Designing a small helical binder for a Bacillota integrase domain

The target is an integrase catalytic domain-containing protein from Bacillota, and the sequence used here may be just one domain of it. The site is a mostly helical surface, where nonpolar side chains from the start and end of the chain lie among charged ones. Every structure and every effect on binding described here comes from computation, and none has been measured.

Target sequence: MTIKLNREHEFHVNSKRIYRLMSILNLKSVCRKKKKNYKKTTPQVTAENTLNRNFNSDKFEEKWLTDVTEMKYGIGGKAYLSDILDLADKSIVSFVIGHSNNNTLVFKTLDIAHEQHPDAKPLFHSGRGFQYTSKNFKKKLDDADMTQSMSRVSRCIDNGPMEAFWGMLKSEMYYLRKFNSYIELESVITDYINYYNNQRYQKRLKCMTPLEYREYLKSVA

The starting binder is a 67-residue miniprotein with two helices: DLVEALFRQLESLARQLLRMQREMEREDDDDDDDGDFNERRYRRLLREFYRVAFEYFREGRRELAAQ

Backbone model:
Amino acid sequence: MTIKLNREHEFHVNSKRIYRLMSILNLKSVCRKKKKNYKKTTPQVTAENTLNRNFNSDKFEEKWLTDVTEMKYGIGGKAYLSDILDLADKSIVSFVIGHSNNNTLVFKTLDIAHEQHPDAKPLFHSGRGFQYTSKNFKKKLDDADMTQSMSRVSRCIDNGPMEAFWGMLKSEMYYLRKFNSYIELESVITDYINYYNNQRYQKRLKCMTPLEYREYLKSVA
Amino acid sequence: DLVEALFRQLESLARQLLRMQREMEREDDDDDDDGDFNERRYRRLLREFYRVAFEYFREGRRELAAQ
């Protein structure tokens, strides 16, 4: 017990130091960009901000995005990750991992989000996949008082915030490892999403984690 | 152990990133090709910091859960 208490305390203290370093690094990076006025630009940051304004929301639970991505394990194994992202705080509201990209995958993802947030009545935005166009999915949204929205066929930028999340997950975790089994991949995906929501500071969220930014949004409402 | 090694790695990366920020502020002249190189190097190092941060938090939680 004493050894376990000392290890837990050390991890807590060191984690606070890491959080402080993340905050300092993000604040200094912002200041440097504002001082330069040359032909050299940061178009990716500017373009992302413009894109986010087209689908941005300052109220949590007002707009939710959903998508599915595929990941591989072992020899020829495939796993599918379905998730829901809140546009205001950029948090992952819910997710499901499964062996098949089917209706059950996306229906369960919605069910978990609704169970965890029964009063949320967002605009629910998806692509045009067969799972999202099904009558049963629309009925689930209607029963939850959510409004369905779908991207236009030629407008891939409608899912920009979700693609930013996929980019972080894949570059920080998935591309850097080989996964031998479904259970191994599932475990690391689950750990990453928890880390993303609770420990990963983001400059675009005023140097907060997604769930800290959610609490900030509550305090200024 | 692994969690301690990851923490030391994060501290080292953070010190390097902070030093680079100070150097880049000193080199904010009009025509600076070193500025573009330093900014690309800074972004790569920042990505490495976040990668190691994920491993640190994951391994730390796993260690505590195993006890």

Each design adds mutations to the best binder so far, the incumbent, and is compared with it. Mutations are always in the binder.

What happens when Y42->K and F54->R put two positive charges on the second helix? Predicted affinity decreases, and the complex can no longer be modelled with confidence. Y42 only grazes the target's L25, but F54 nestles among the target's M173, V188, D191, Y192 and Y195. Burying a charge in that mostly nonpolar pocket is a likely cost, though the two mutations are not tested separately.

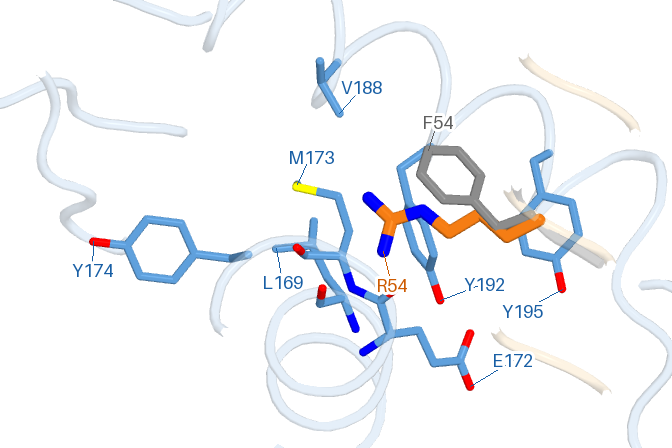
F54->R, laid onto the earlier pose near target V188, Y192 and Y195, with the old side chain gray, the new one orange and target residues blue. Throughout, dashed lines are the polar contacts of just the one model drawn; the discussion ignores those that don't recur across predictions.

How does the starting binder respond to D29->L, F54->Y and R58->F? Its predicted affinity decreases, again with no reliable pose. D29, on the first helix, has no steady partner. Tyrosine keeps the ring at 54 but adds a hydroxyl that the pocket may not accommodate. Phenylalanine at 58 removes a positive charge close to the target's R177, but also gives up a salt bridge to its D191.

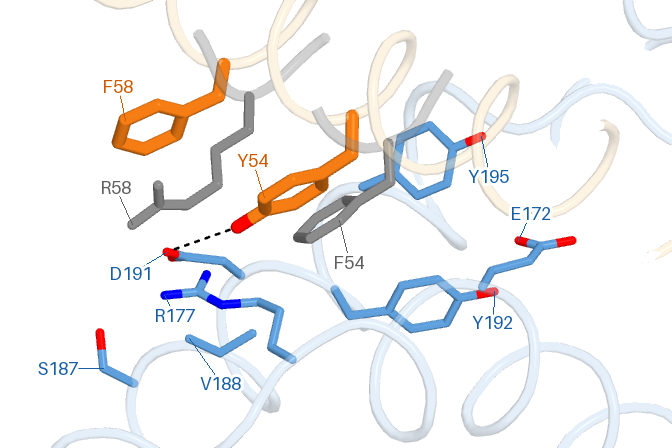
F54->Y and R58->F, with target R177, V188, D191, Y192 and Y195.

What about E11->Y, R61->S and E63->W? Predicted affinity is essentially unchanged, so the incumbent stays. The binder loses salt bridges from E11 to the target's R17 and from E63 to its R7, along with R61's hydrogen bond to Q199. In exchange, Y11 lies against the target's L21 and W63 against R7. The new packing may offset the lost polar contacts.

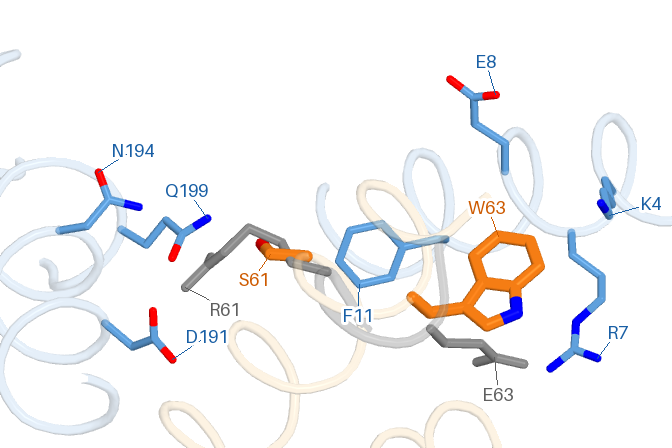
E63->W and R61->S, with target R7, F11 and Q199.

What comes of trimming two side chains on the second helix, with F57->L and L64->A? Predicted affinity increases sharply, and this design becomes the incumbent. F57 touched the target's S15, I18, Y19, Y195 and Q199, and leucine keeps I18, Y195 and Q199. A64 only brushes the target's R7 and F11, where L64 made fuller contact. The pose shifts: the binder's E4 pairs with R17, while its D1 leaves R7. Less bulk may let the helix settle better, but the gain belongs to the pair.

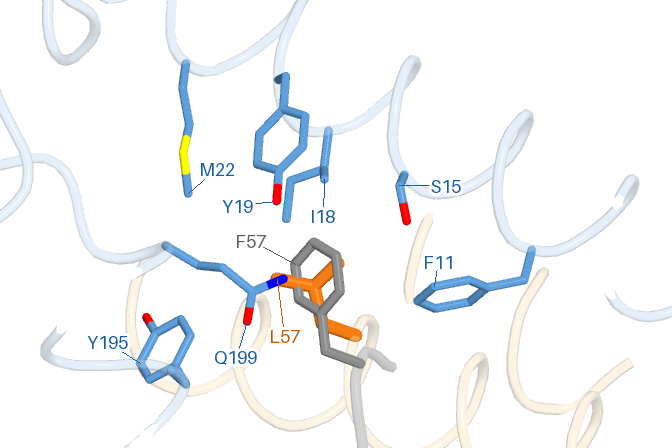
F57->L, with target S15, I18, Y19, Y195 and Q199.

Where do L10->N, L18->H and R61->V take this incumbent? Predicted affinity decreases steeply, and no dependable pose emerges. On the first helix, L10 rests on the target's I18, and L18 skims its I24 and L25. Both replacements put polar groups opposite greasy ones. Valine at 61 is also much shorter than the arginine that reaches the target's F11, and less comfortable in a helix.

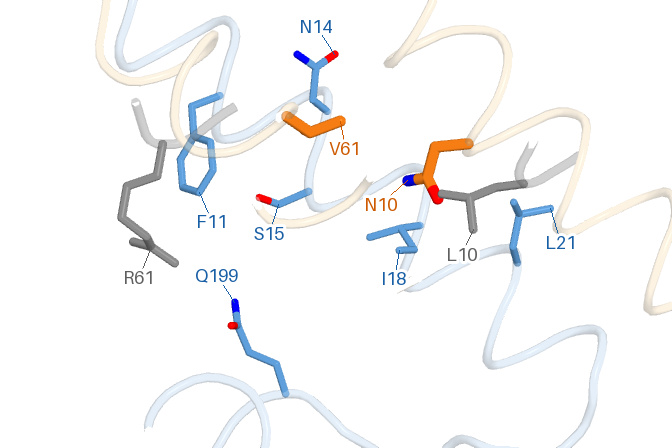
R61->V and L10->N, laid onto the earlier pose near target F11, I18 and Q199.

And if the mutations are L18->F, Y56->L and L57->V? There is a large decrease in predicted affinity, with the binder's placement uncertain. Y56 lies against the target's N14 and I18 and hydrogen bonds to R17 and the N14 backbone, bonds that a leucine side chain cannot make. Valine at 57 may fall short of I18 and Y195, while phenylalanine adds bulk at the lightly engaged position 18. All the replacements are hydrophobic, so greasiness alone seems insufficient.

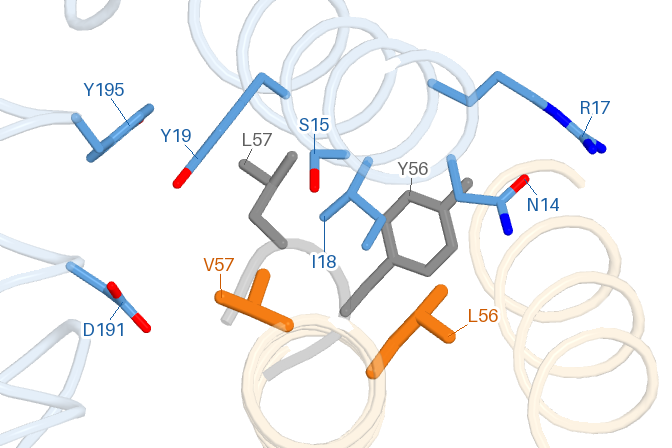
L57->V and Y56->L, with target N14, R17, I18 and Y195.

What do E25->D, D28->E and Y50->L do together? Predicted affinity increases, and all three are carried forward in a new incumbent. Neither acidic position on the first helix had a steady partner, but in a shifted pose both form salt bridges with R32, on a target loop. Y50 reached the target's L27, E172, R200 and Y201, whereas L50 sits against M22 and Y195, a nonpolar spot suited to leucine. The binder's F7 also returns to N14 and I18. Either the charge pairing or the repacking could be responsible.

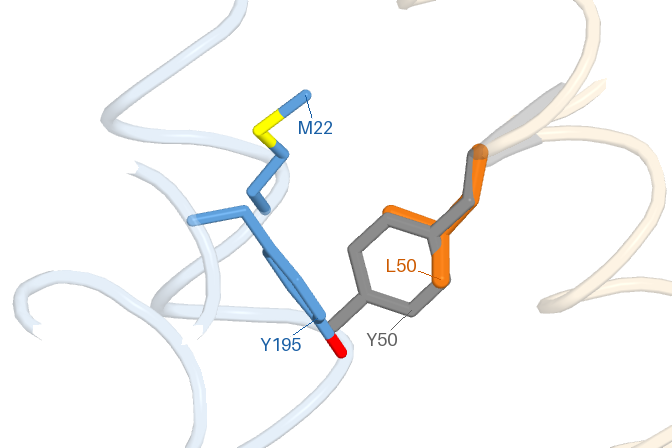
Y50->L, with the old binder laid onto the new pose beside target M22 and Y195.

How do L10->A, L50->Q and Y56->F compare? Predicted affinity decreases by a wide margin. A10 hardly reaches the target's I18, and polar Q50 loses M22 and only grazes Y195 and E172. F56 keeps the tyrosine's contacts with the target's F11, N14 and I18 and adds S15. The loss of the leucines is therefore the more plausible cause.

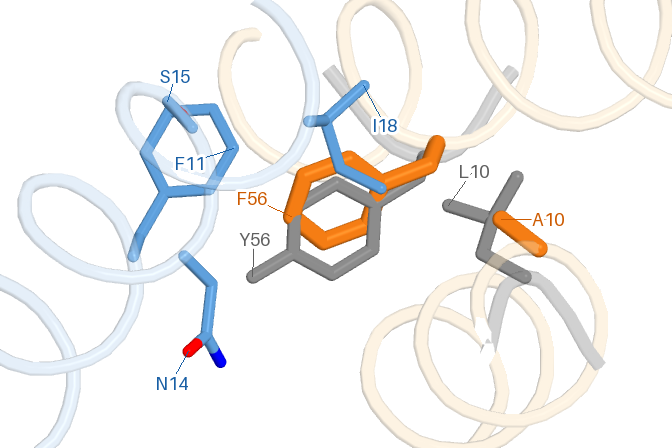
Y56->F and L10->A, with target F11, N14, S15 and I18.

What is the effect of D34->E, G35->R and N38->L, near the start of the second helix? Predicted affinity decreases markedly, and the model finds no convincing pose. None of the original residues has a steady target contact, so the contacts do not explain this. The mutations might disturb the way the binder turns between its helices.

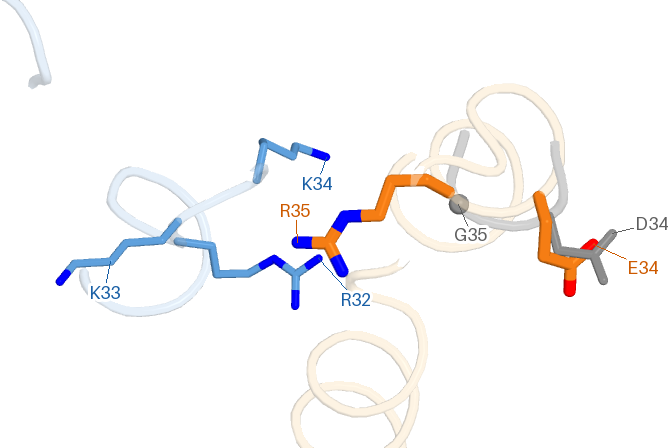
G35->R and D34->E, laid onto the earlier pose near target R32, K33 and K34.

What does E4->A with A64->L bring? Predicted affinity holds about level. Position 4 has no steady partner before or after. A64 just reaches the target's E8, and the restored leucine lies against R7, E8 and F11, yet this extra contact brings no evident gain.

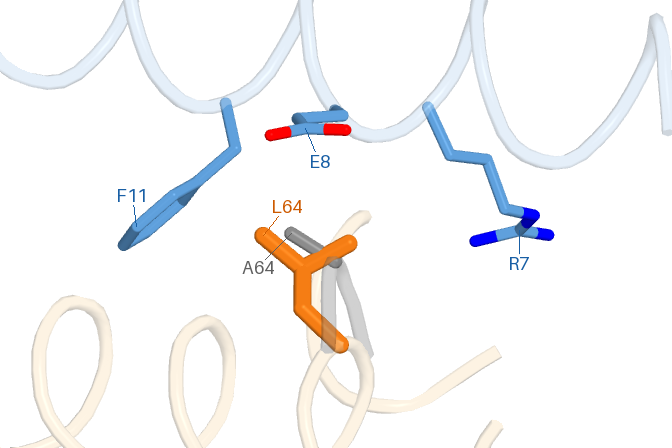
A64->L from the design with E4->A, beside target R7, E8 and F11.

Suppose A64->L comes with M24->L and D29->G instead? Predicted affinity is much the same as the incumbent's. On the first helix, L24 leans on the target's R32 as methionine did, and position 29 stays out of contact. L64 again meets the target's R7, E8 and F11.

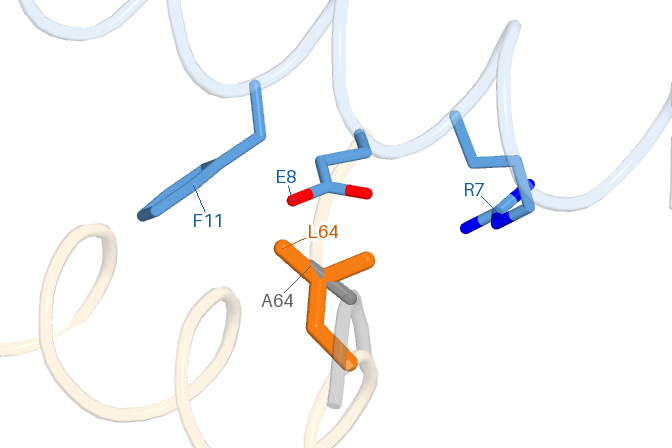
A64->L from the design with M24->L and D29->G, beside target R7, E8 and F11.

How does the binder fare with L10->V, E39->M and L50->A? Its predicted affinity decreases greatly. V10 still touches the target's I18, but A50 loses hold of M22 and Y195. On the second helix, M39 lies against the target's R32 without the salt bridge E39 made. New hydrogen bonds from the binder's R43 to S29 do not make up the difference. As with glutamine, the result fits a need for leucine-like packing at 50, although the lost charge may matter too.

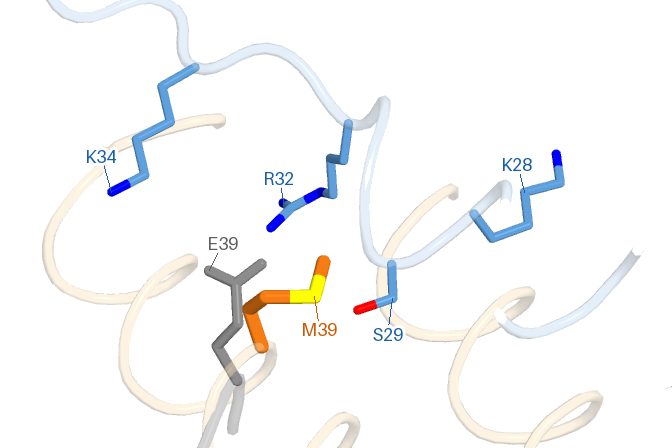
E39->M, with target K28, S29, R32 and K34.

What do M24->L and A64->L do as a pair? Predicted affinity shows no real change. This time L24 has no steady contact with the target's R32, while L64 touches its E8 and F11. Neither contact seems decisive.

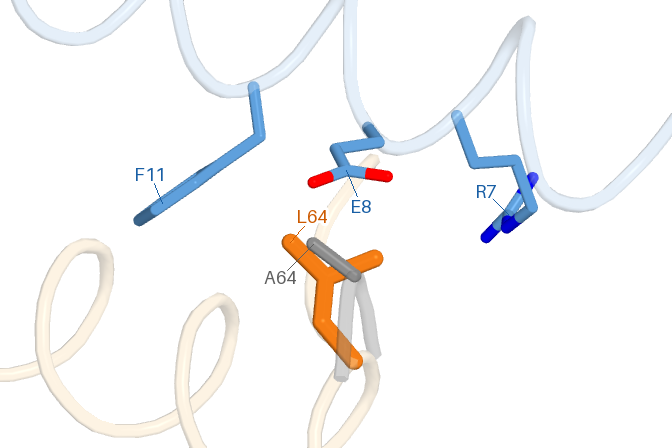
A64->L from the design with M24->L, beside target R7, E8 and F11.

What follows from Q21->D, E28->Y and R47->F? Predicted affinity stays about where it was. Q21, on the first helix, rests against the target's K28, and aspartate adds salt bridges to K28 and R32. Meanwhile Y28 gives up the bridge that E28 made to R32, so one acid may be standing in for another. On the second helix, F47 touches the target's E172, where R47 touched L176.

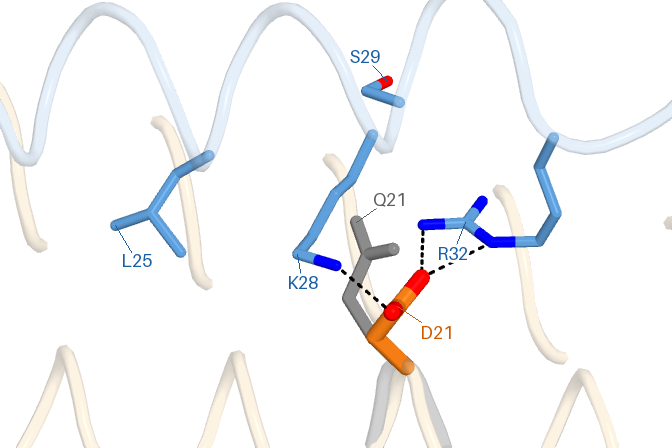
Q21->D, with target L25, K28, S29 and R32.

What happens with Y42->N, L46->V and R58->L, all on the second helix? A large decrease in predicted affinity follows, and the pose shifts. N42 loses the tyrosine's hydrogen bond to the backbone of the target's L25 and its contact with S29. V46 meets V30 in place of L25, and L58 meets V188 in place of E184 and S187. The binder's F7 also leaves I18, and its L50 leaves M22. The shorter side chains may no longer hold the helix in register.

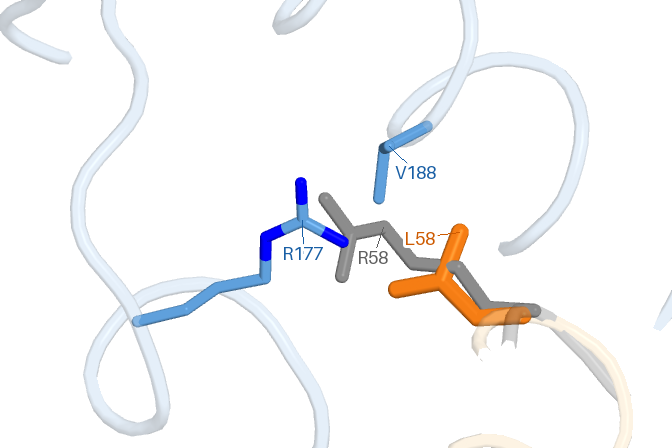
R58->L, with the old binder laid onto the new pose beside target R177 and V188.

What about D29->G and A64->L as a pair? Predicted affinity decreases substantially. G29 makes no steady contact and L64 touches the target's R7 and F11, but the pose moves, taking the binder's F7 off N14 and I18 and its A14 off L21. Both mutations were tolerated when M24->L accompanied them, and the contacts do not explain that difference. Neither can be called harmful on its own.

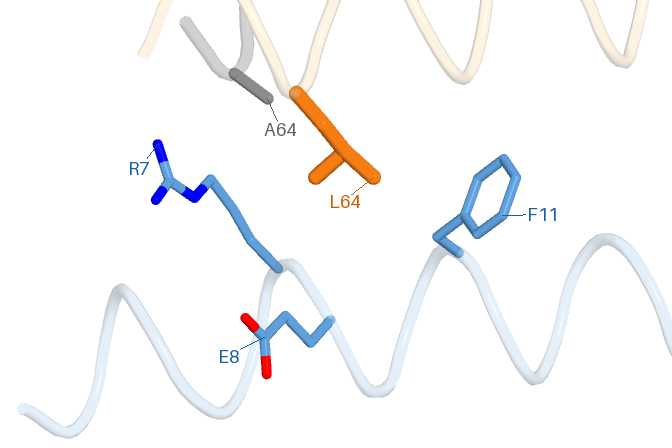
A64->L from the design with D29->G, beside target R7, E8 and F11.

How do R47->Q and R61->S affect the incumbent? Predicted affinity decreases strongly, leaving no trustworthy pose. R47 rests on the target's L176. R61 lies against the target's F11, hydrogen bonds to S187 and forms a salt bridge with D191, a span serine cannot cover. R61->S was tolerated in an earlier design, but the arginine then had a different partner, Q199. Its new role may matter more, though R47->Q could contribute.

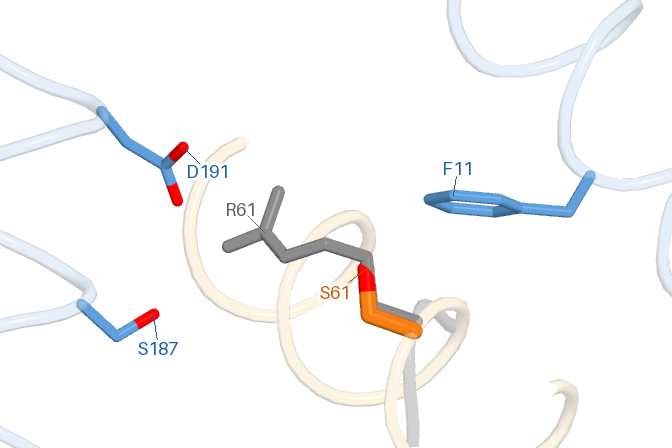
R61->S, laid onto the earlier pose near target F11, S187 and D191.

The best design overall carries F57->L and L64->A together with E25->D, D28->E and Y50->L. Its predicted affinity is far higher than the starting binder's, and its interface is modelled with confidence.

Its sequence: DLVEALFRQLESLARQLLRMQREMDREEDDDDDDGDFNERRYRRLLREFLRVAFEYLREGRREAAAQ

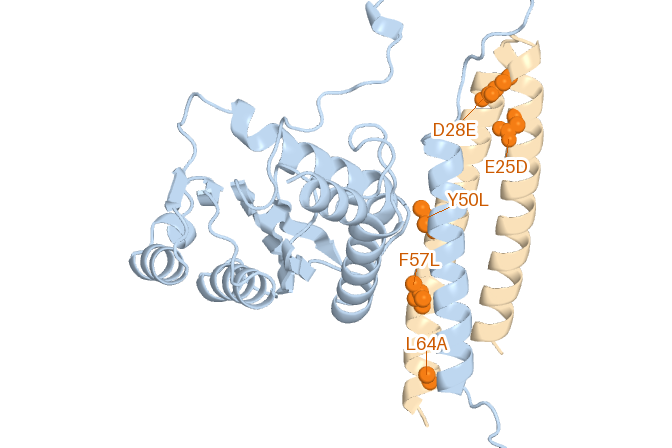
The whole final complex, with the target pale blue, the binder pale orange and side chains that differ from the start as orange spheres.

So what does this target want? The predictions favor a nonpolar core of well-fitted side chains, although each position was changed only alongside others. On the second helix, that means phenylalanine at 54 among the target's M22, V188, Y192 and Y195, leucine at 50 against M22 and Y195, and leucine at 57 by F11 and Y19. An aromatic ring at 56 covers the target's F11 and I18, and the binder's Y42, L46 and F49 gather around L25. From the first helix, F7 and L10 cover the target's I18, while L17 and L18 meet L25.

Around that core, the predictions favor acids facing the target's R32, at binder positions 25, 28 and 39, with 21 a possible alternative. They also favor arginine at 61, within reach of the target's D191. Leucine at 64 offers no predicted advantage over alanine. The changes to avoid are polar groups at 10, 50 or 54, shorter side chains in the core, and assuming that a position is free to mutate just because it does not touch the target, as with 34, 35 and 38.